# Designing a minibinder for the sheet edge of a DUF4242 protein

A lone tyrosine is the only aromatic residue at this site on a bacterial DUF4242 domain-containing protein. It shares a β-sheet with valines, isoleucines and a few charged residues, and an edge strand offers backbone hydrogen bonds to a partner.

Target: MNLYAILRRDGFADGPTLEAAAARSTEVGNSMPDDVRWIRSYVLGEGSGALGTVCIYEASSEEAIRRHAEAADLPVSEIIPIQDTVVVRPDPA

Starting 64-residue minibinder: QKHAITIRVNVPPEELEEARQIVKDRMRKIGASEEAIAEADRAFDEAIEKGEGNLEFIIFEPVN

Backbone model:
Amino acid sequence: MNLYAILRRDGFADGPTLEAAAARSTEVGNSMPDDVRWIRSYVLGEGSGALGTVCIYEASSEEAIRRHAEAADLPVSEIIPIQDTVVVRPDPA
Amino acid sequence: QKHAITIRVNVPPEELEEARQIVKDRMRKIGASEEAIAEADRAFDEAIEKGEGNLEFIIFEPVN
Repeated sequence: MNLYAILRRDGFADGPTLEAAAARSTEVGNSMPDDVRWIRSYVLGEGSGALGTVCIYEASSEEAIRRHAEAADLPVSEIIPIQDTVVVRPDPA
Repeated sequence: QKHAITIRVNVPPEELEEARQIVKDRMRKIGASEEAIAEADRAFDEAIEKGEGNLEFIIFEPVN
């Protein structure tokens, strides 16, 4: 499976709505673990006061991501493959 | 089509300026655009103003 960023612009009116969506996402993802695996999400403050997200998923394909979103009733604005992850930790050697 | 670069920073707040340069230098090495680097700069400015050493953000780049 590969990593994807899923952009969900203006998808959620408020925090409780987002939390309900996260619960649906988890439930559907548990039913299709070979196709999608939720890693983390970043919450965006939209200019309207609504919330958006950038969701980081492992997925078998873009089609699997769209199937998950349809079953979970989640908005999808764009699906973008992740090229790289840069991690900065100032650990002592 | 677009690609994404994810950036995860977990440092003490006093080390944020050093982390900024590490991230910017890495982005230059992988050929990130000047606009992407400026976006990262803004994220570091905000973290410094808040006094927070944990930040995560995503940069979207056109392919090639």

All structures and outcomes here are computed, and none has been confirmed by experiment.

The binder's first strand pairs with the target between Pro81 and Val88. Its second strand lies over the target's Tyr42, Val54 and Ile80, while its first helix touches the target's Val86 and Val88. Each candidate changes the parent, the best design so far, and replaces it only by doing better.

## 1. Valine 11 to tryptophan

If built, would a candidate changing valine 11 to tryptophan be expected to bind better than the parent? Prediction: probably not; it would fall short.

The binder's Val11 sits in a loop, grazing the target's Val88 and Pro90. With tryptophan there is no reliable bound arrangement to inspect, though the large ring may be hard to accommodate.

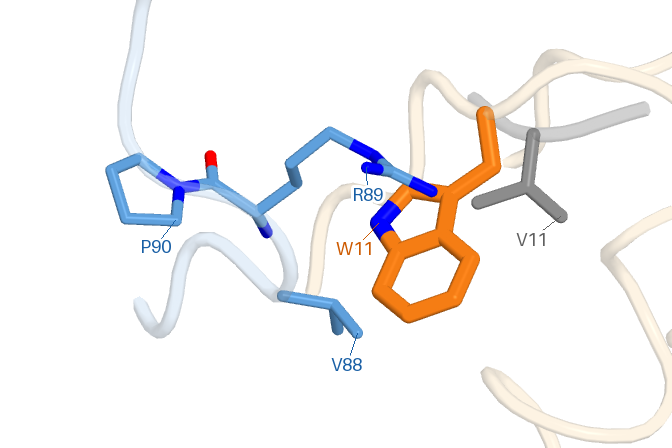
Valine 11 (gray) to tryptophan (orange), with the target's Val88, Arg89 and Pro90 in blue. In every panel, a dashed line is a polar contact in that particular model; a bond that most other predictions lack is treated as absent in the text.

## 2. Isoleucine 5 to lysine, valine 11 to isoleucine

Does changing isoleucine 5 to lysine and valine 11 to isoleucine leave less predicted affinity than the parent has? Prediction: yes, it retains less.

The binder's Ile5, on the first strand, only brushes the target's Gln83, Asp84 and Val86, and its Val11 is similarly peripheral. The candidate cannot be placed with confidence, and either the new charge or the larger loop residue could be responsible.

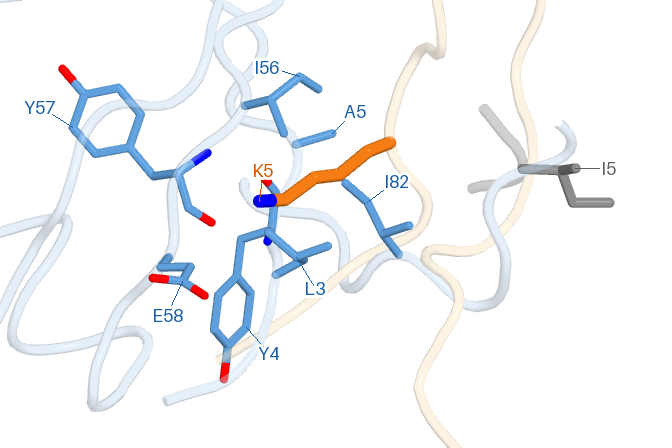
Isoleucine 5 to lysine, overlaid on the parent's pose, with target residues including Ala5, Ile56 and Ile82.

## 3. Histidine 3 to arginine

Is modelled binding enhanced by changing histidine 3 to arginine? Prediction: yes, enhanced.

On the binder's first strand, His3 rests against the target's Gln83. Arginine keeps that contact and adds a hydrogen bond to the same residue, plausibly because it is longer and rich in donors. Arg3 is carried forward.

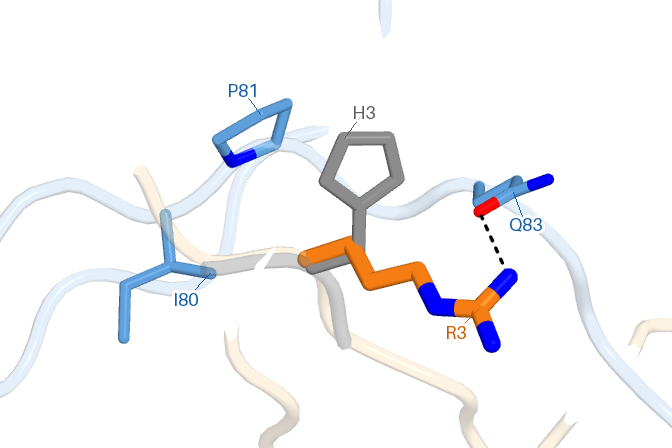
Histidine 3 to arginine, with the target's Ile80, Pro81 and Gln83.

## 4. Isoleucine 58 to asparagine

Where does changing isoleucine 58 to asparagine put predicted binding? Prediction: far behind the parent.

Ile58, on the binder's second strand, lies against the target's Tyr42 and Val54. Asparagine yields no dependable pose. A polar amide is probably a poor substitute for hydrocarbon on this greasy patch.

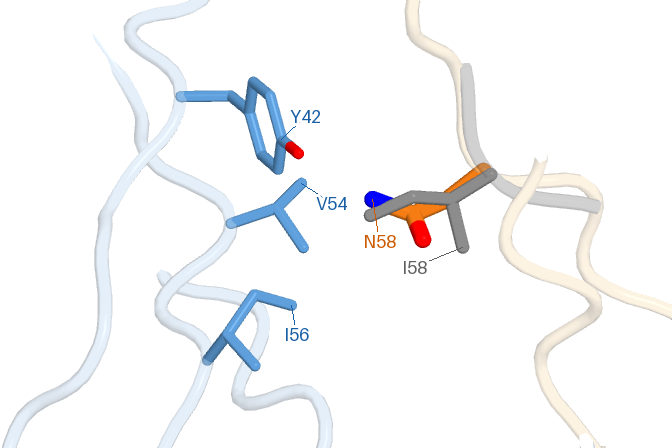
Isoleucine 58 to asparagine, overlaid on the parent's pose, with the target's Tyr42, Val54 and Ile56.

## 5. Alanine 19 to threonine

Does changing alanine 19 to threonine make a stronger or weaker predicted binder? Prediction: much weaker.

Ala19, in the binder's first helix, sits against the target's Val88. With threonine, the complex becomes uncertain. Its branched side chain may need more room than this spot allows.

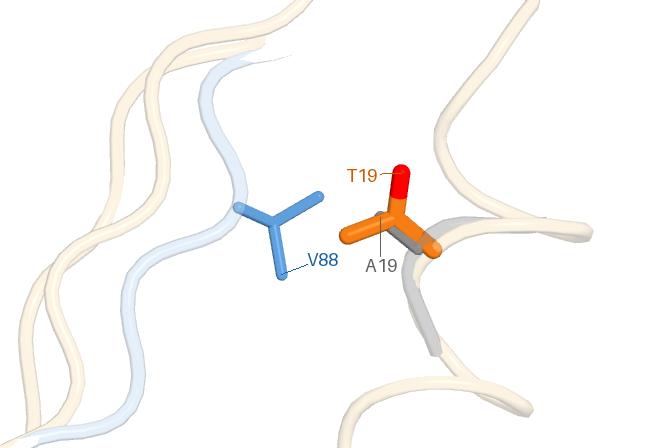
Alanine 19 to threonine, overlaid on the parent's pose, with the target's Val88.

## 6. Threonine 6 to histidine, arginine 8 to methionine

What is the verdict on changing threonine 6 to histidine and arginine 8 to methionine? Prediction: favourable; computed binding goes up sharply.

Both first-strand positions keep their backbone hydrogen bonds. The binder's Thr6 touches the target's Ile82 and hydrogen-bonds to Thr85, whereas His6 lies against Thr85 and Tyr42 and hydrogen-bonds to the tyrosine. The binder's Arg8 holds a positive charge near the target's positive Arg40, while Met8 keeps the contact without the charge.

Elsewhere, the binder's Glu56 gains a salt bridge to that arginine, and its Ile58 reaches the target's Ile56. The tyrosine contact and reduced repulsion may both help, but their effects cannot be separated. Both changes join the parent.

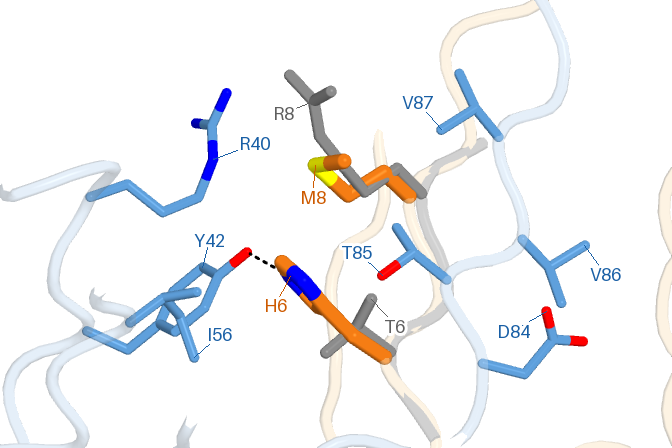
Threonine 6 to histidine and arginine 8 to methionine, with target residues including Arg40, Tyr42 and Thr85.

## 7. Isoleucine 30 to aspartate

If built, would a candidate changing isoleucine 30 to aspartate be expected to beat the parent? Prediction: most likely, yes.

Ile30, in the binder's first helix, scarcely reaches the target's Gln83 and Asp84. Aspartate settles against Asp84, bringing two negative charges together, while the binder's Phe60 loses contact with the target's Ala5. These contacts do not explain the gain. Asp30 is carried forward.

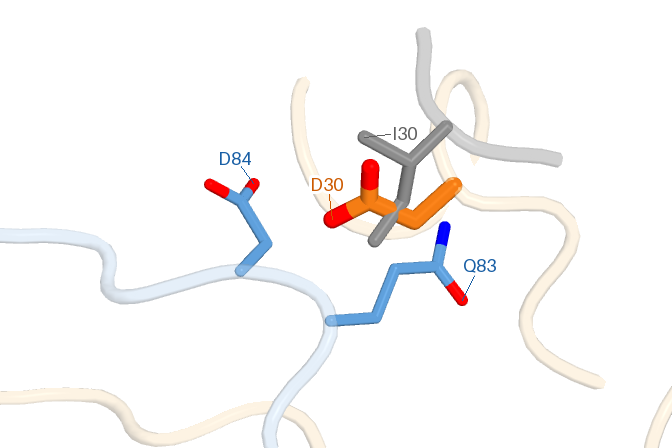
Isoleucine 30 to aspartate, with the target's Gln83 and Asp84.

## 8. Arginine 26 to tyrosine

Does changing arginine 26 to tyrosine leave less modelled affinity than the parent has? Prediction: yes, far less.

From the binder's first helix, Arg26 forms a salt bridge with the target's Asp84 and leans on Val86. Tyrosine touches both and hydrogen-bonds to Asp84, but the salt bridge goes, as does the contact between the binder's Asp30 and that aspartate. The rigid ring may fit awkwardly between helix and target.

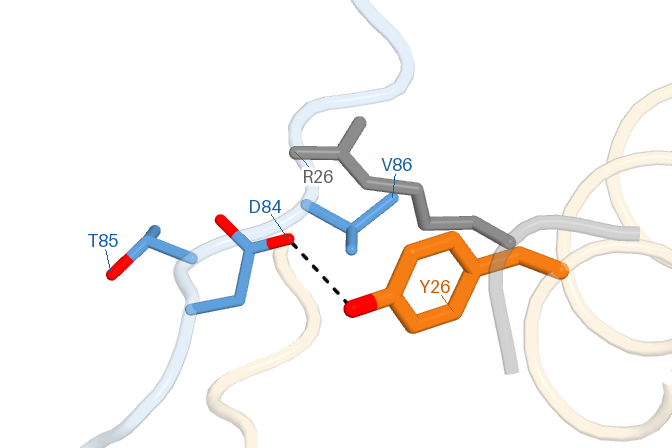
Arginine 26 to tyrosine, with the target's Asp84, Thr85 and Val86.

## 9. Lysine 2 to tyrosine, valine 9 to leucine

Is predicted binding enhanced by changing lysine 2 to tyrosine and valine 9 to leucine? Prediction: no, greatly diminished.

Early in the binder's first strand, Lys2 forms a salt bridge with the target's Glu78 and lies along Ile80. Near that strand's other end, Val9 meets the target's Val88. No trustworthy pose emerges for the candidate. Tyrosine removes the charge and leucine is less suited to strands than valine, so either could hurt.

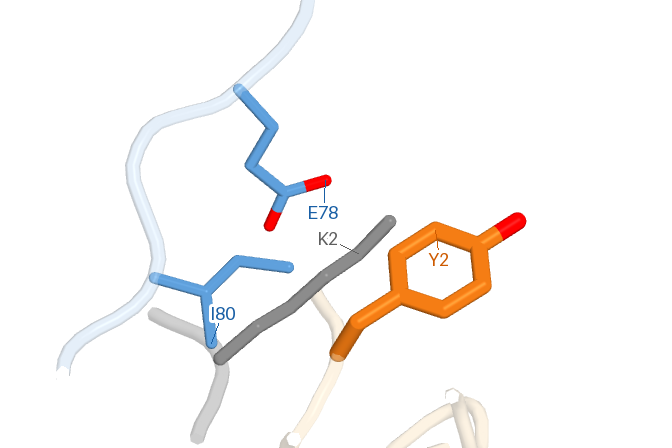
Lysine 2 to tyrosine, with the target's Glu78 and Ile80.

## 10. Histidine 6 to isoleucine, methionine 8 to arginine

Where does changing histidine 6 to isoleucine and methionine 8 to arginine put computed binding? Prediction: behind the parent.

The backbone pairing survives. The binder's Ile6 nestles among the target's Ile56, Ile82 and Thr85 but gives up histidine's hydrogen bond and packing with Tyr42. The binder's Arg8 again brings like charge to the target's Arg40, and its Ile58 loses the target's Val54. New hydrophobic contacts apparently fail to cover these costs, though neither change is tested alone.

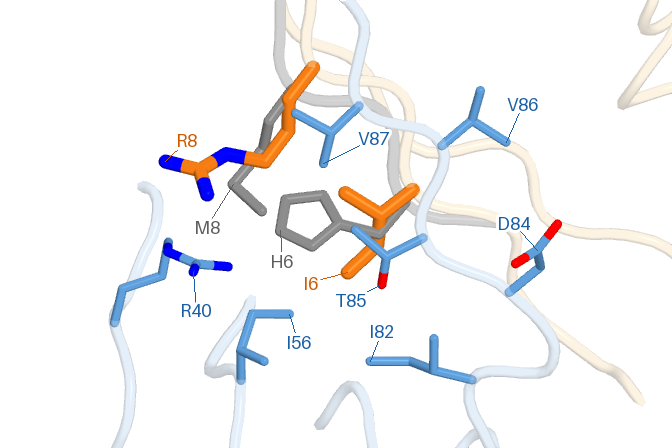
Histidine 6 to isoleucine and methionine 8 to arginine, with target residues including Arg40, Ile56, Ile82 and Thr85.

## 11. Alanine 4 to glycine

Does changing alanine 4 to glycine make a stronger or weaker predicted binder? Prediction: weaker.

The binder's Ala4 makes backbone hydrogen bonds with the target's Pro81 and Gln83 and rests on Ile82. Glycine keeps the bonds but loses the packing, and its flexibility may loosen the first strand. The binder's Phe60 regains the target's Ala5, while its Ile58 slips off the target's Val54.

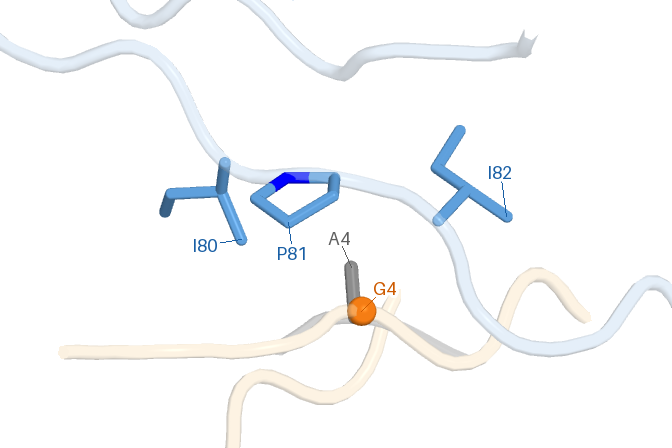
Alanine 4 to glycine, with the target's Ile80, Pro81 and Ile82.

## 12. Arginine 26 to isoleucine

What is the verdict on changing arginine 26 to isoleucine? Prediction: neutral; modelled binding is about flat.

Isoleucine keeps the helix in contact with the target's Val86 and drops the salt bridge to Asp84. That bridge therefore looks dispensable, suggesting that tyrosine's trouble here is shape more than lost charge. The parent keeps Arg26.

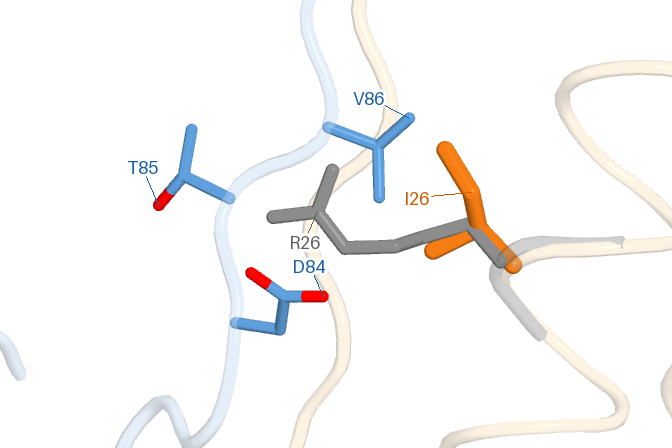
Arginine 26 to isoleucine, with the target's Asp84, Thr85 and Val86.

## 13. Phenylalanine 60 to tryptophan

If built, would a candidate changing phenylalanine 60 to tryptophan be expected to beat the parent? Prediction: probably not; it would fall far short.

Phe60, on the binder's second strand, covers the target's Leu7 and Ile80. Tryptophan leaves the binder's placement unresolved. This hydrophobic patch may have room for a single ring but not a fused pair.

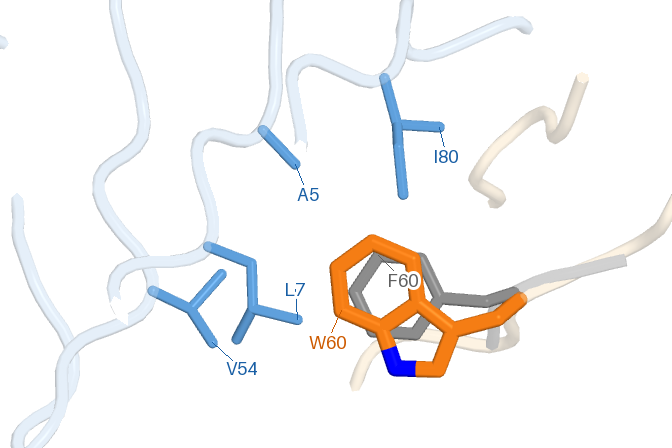
Phenylalanine 60 to tryptophan, with the target's Ala5, Leu7, Val54 and Ile80.

## 14. Alanine 19 to methionine

Does changing alanine 19 to methionine leave less computed affinity than the parent has? Prediction: yes, much less.

In this parent, the binder's Ala19 only skims the target's Val88, and methionine gives no credible docking. Unlike threonine, methionine is nonpolar and comfortable in helices, so size is the likelier shared problem, whether at the interface or within the binder's own fold.

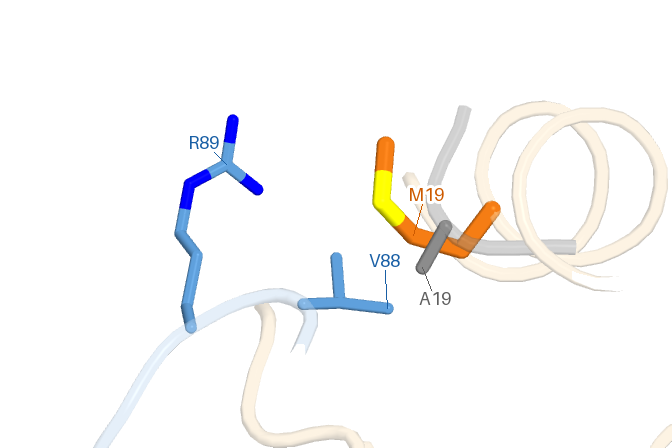
Alanine 19 to methionine, with the target's Val88 and Arg89.

## 15. Aspartate 30 to phenylalanine

Is modelled binding enhanced by changing aspartate 30 to phenylalanine? Prediction: no, essentially unaltered.

Phenylalanine sheds both the contact and the charge conflict with the target's Asp84, and merely grazes Gln83. The binder's Ile5 gains contact with the target's Asp84 and Val86, and its Phe60 with the target's Ala5. These shifts may cancel out, but they reveal no clear preference at position 30. Asp30 stays.

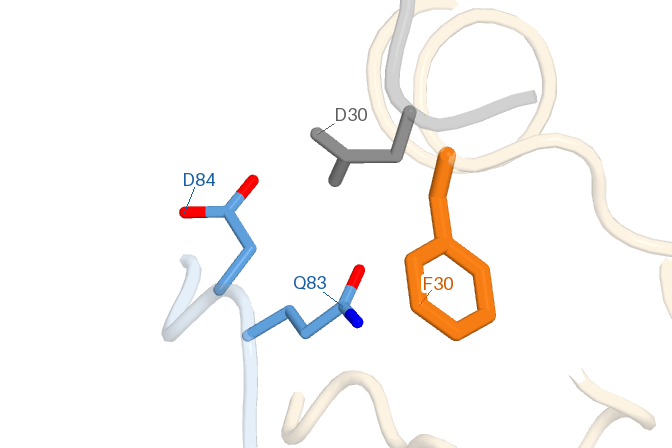
Aspartate 30 to phenylalanine, with the target's Gln83 and Asp84.

## 16. Lysine 2 to methionine, arginine 26 to lysine

Where does changing lysine 2 to methionine and arginine 26 to lysine put predicted binding? Prediction: far behind the parent.

The binder's Lys2 and Arg26 form salt bridges with the target's Glu78 and Asp84, respectively. The candidate's own contacts are too uncertain to read. Since position 26 tolerates isoleucine and lysine preserves its charge, suspicion falls on losing Lys2, although no candidate isolates that change.

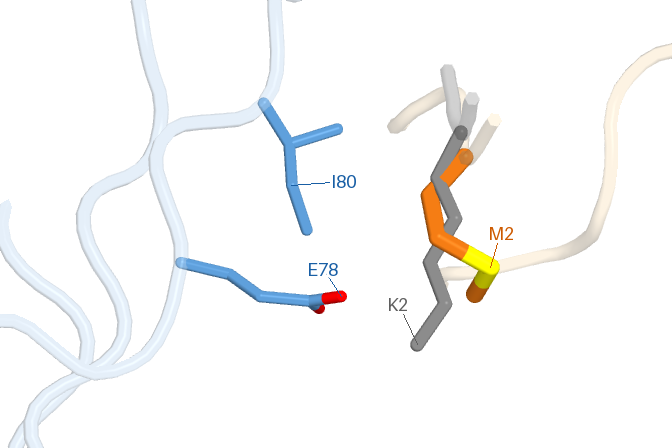
Lysine 2 to methionine, with the target's Glu78 and Ile80.

## What this target wants

The best design is candidate 7, predicted to bind far better than the start. It combines histidine 3 to arginine, threonine 6 to histidine, arginine 8 to methionine and isoleucine 30 to aspartate.

Final sequence: QKRAIHIMVNVPPEELEEARQIVKDRMRKDGASEEAIAEADRAFDEAIEKGEGNLEFIIFEPVN

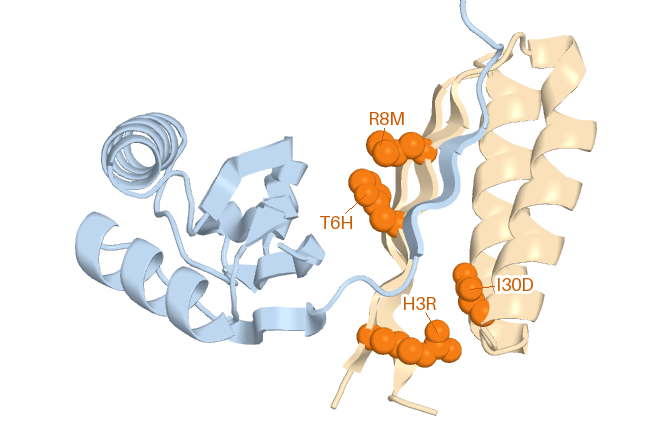
The final complex, with the target pale blue, the binder pale orange and side chains that differ from the start as orange spheres.

The predictions favour a binder that extends the target's sheet, pairing its backbone through positions 4, 6, 8 and 10. Along that strand, they favour arginine at 3 for the target's Gln83 and alanine over glycine at 4 for its Ile82. Histidine at 6 and neutral methionine at 8 are favoured as a pair, facing the target's Tyr42 and Arg40. Lysine at 2, beside the target's Glu78, is probably worth keeping.

Around that strand, the predictions favour hydrophobic side chains of a fitting size: isoleucine at 58 over the target's Tyr42 and Val54, phenylalanine at 60 over its Leu7 and Ile80, and a small alanine at 19 near its Val88. Arginine or isoleucine at 26 can cover the target's Val86, while aspartate and phenylalanine serve about equally at 30.

They weigh against tryptophan at 11 or 60, tyrosine at 26, larger residues at 19, a polar amide at 58 and, more tentatively, a positive charge beside the target's Arg40.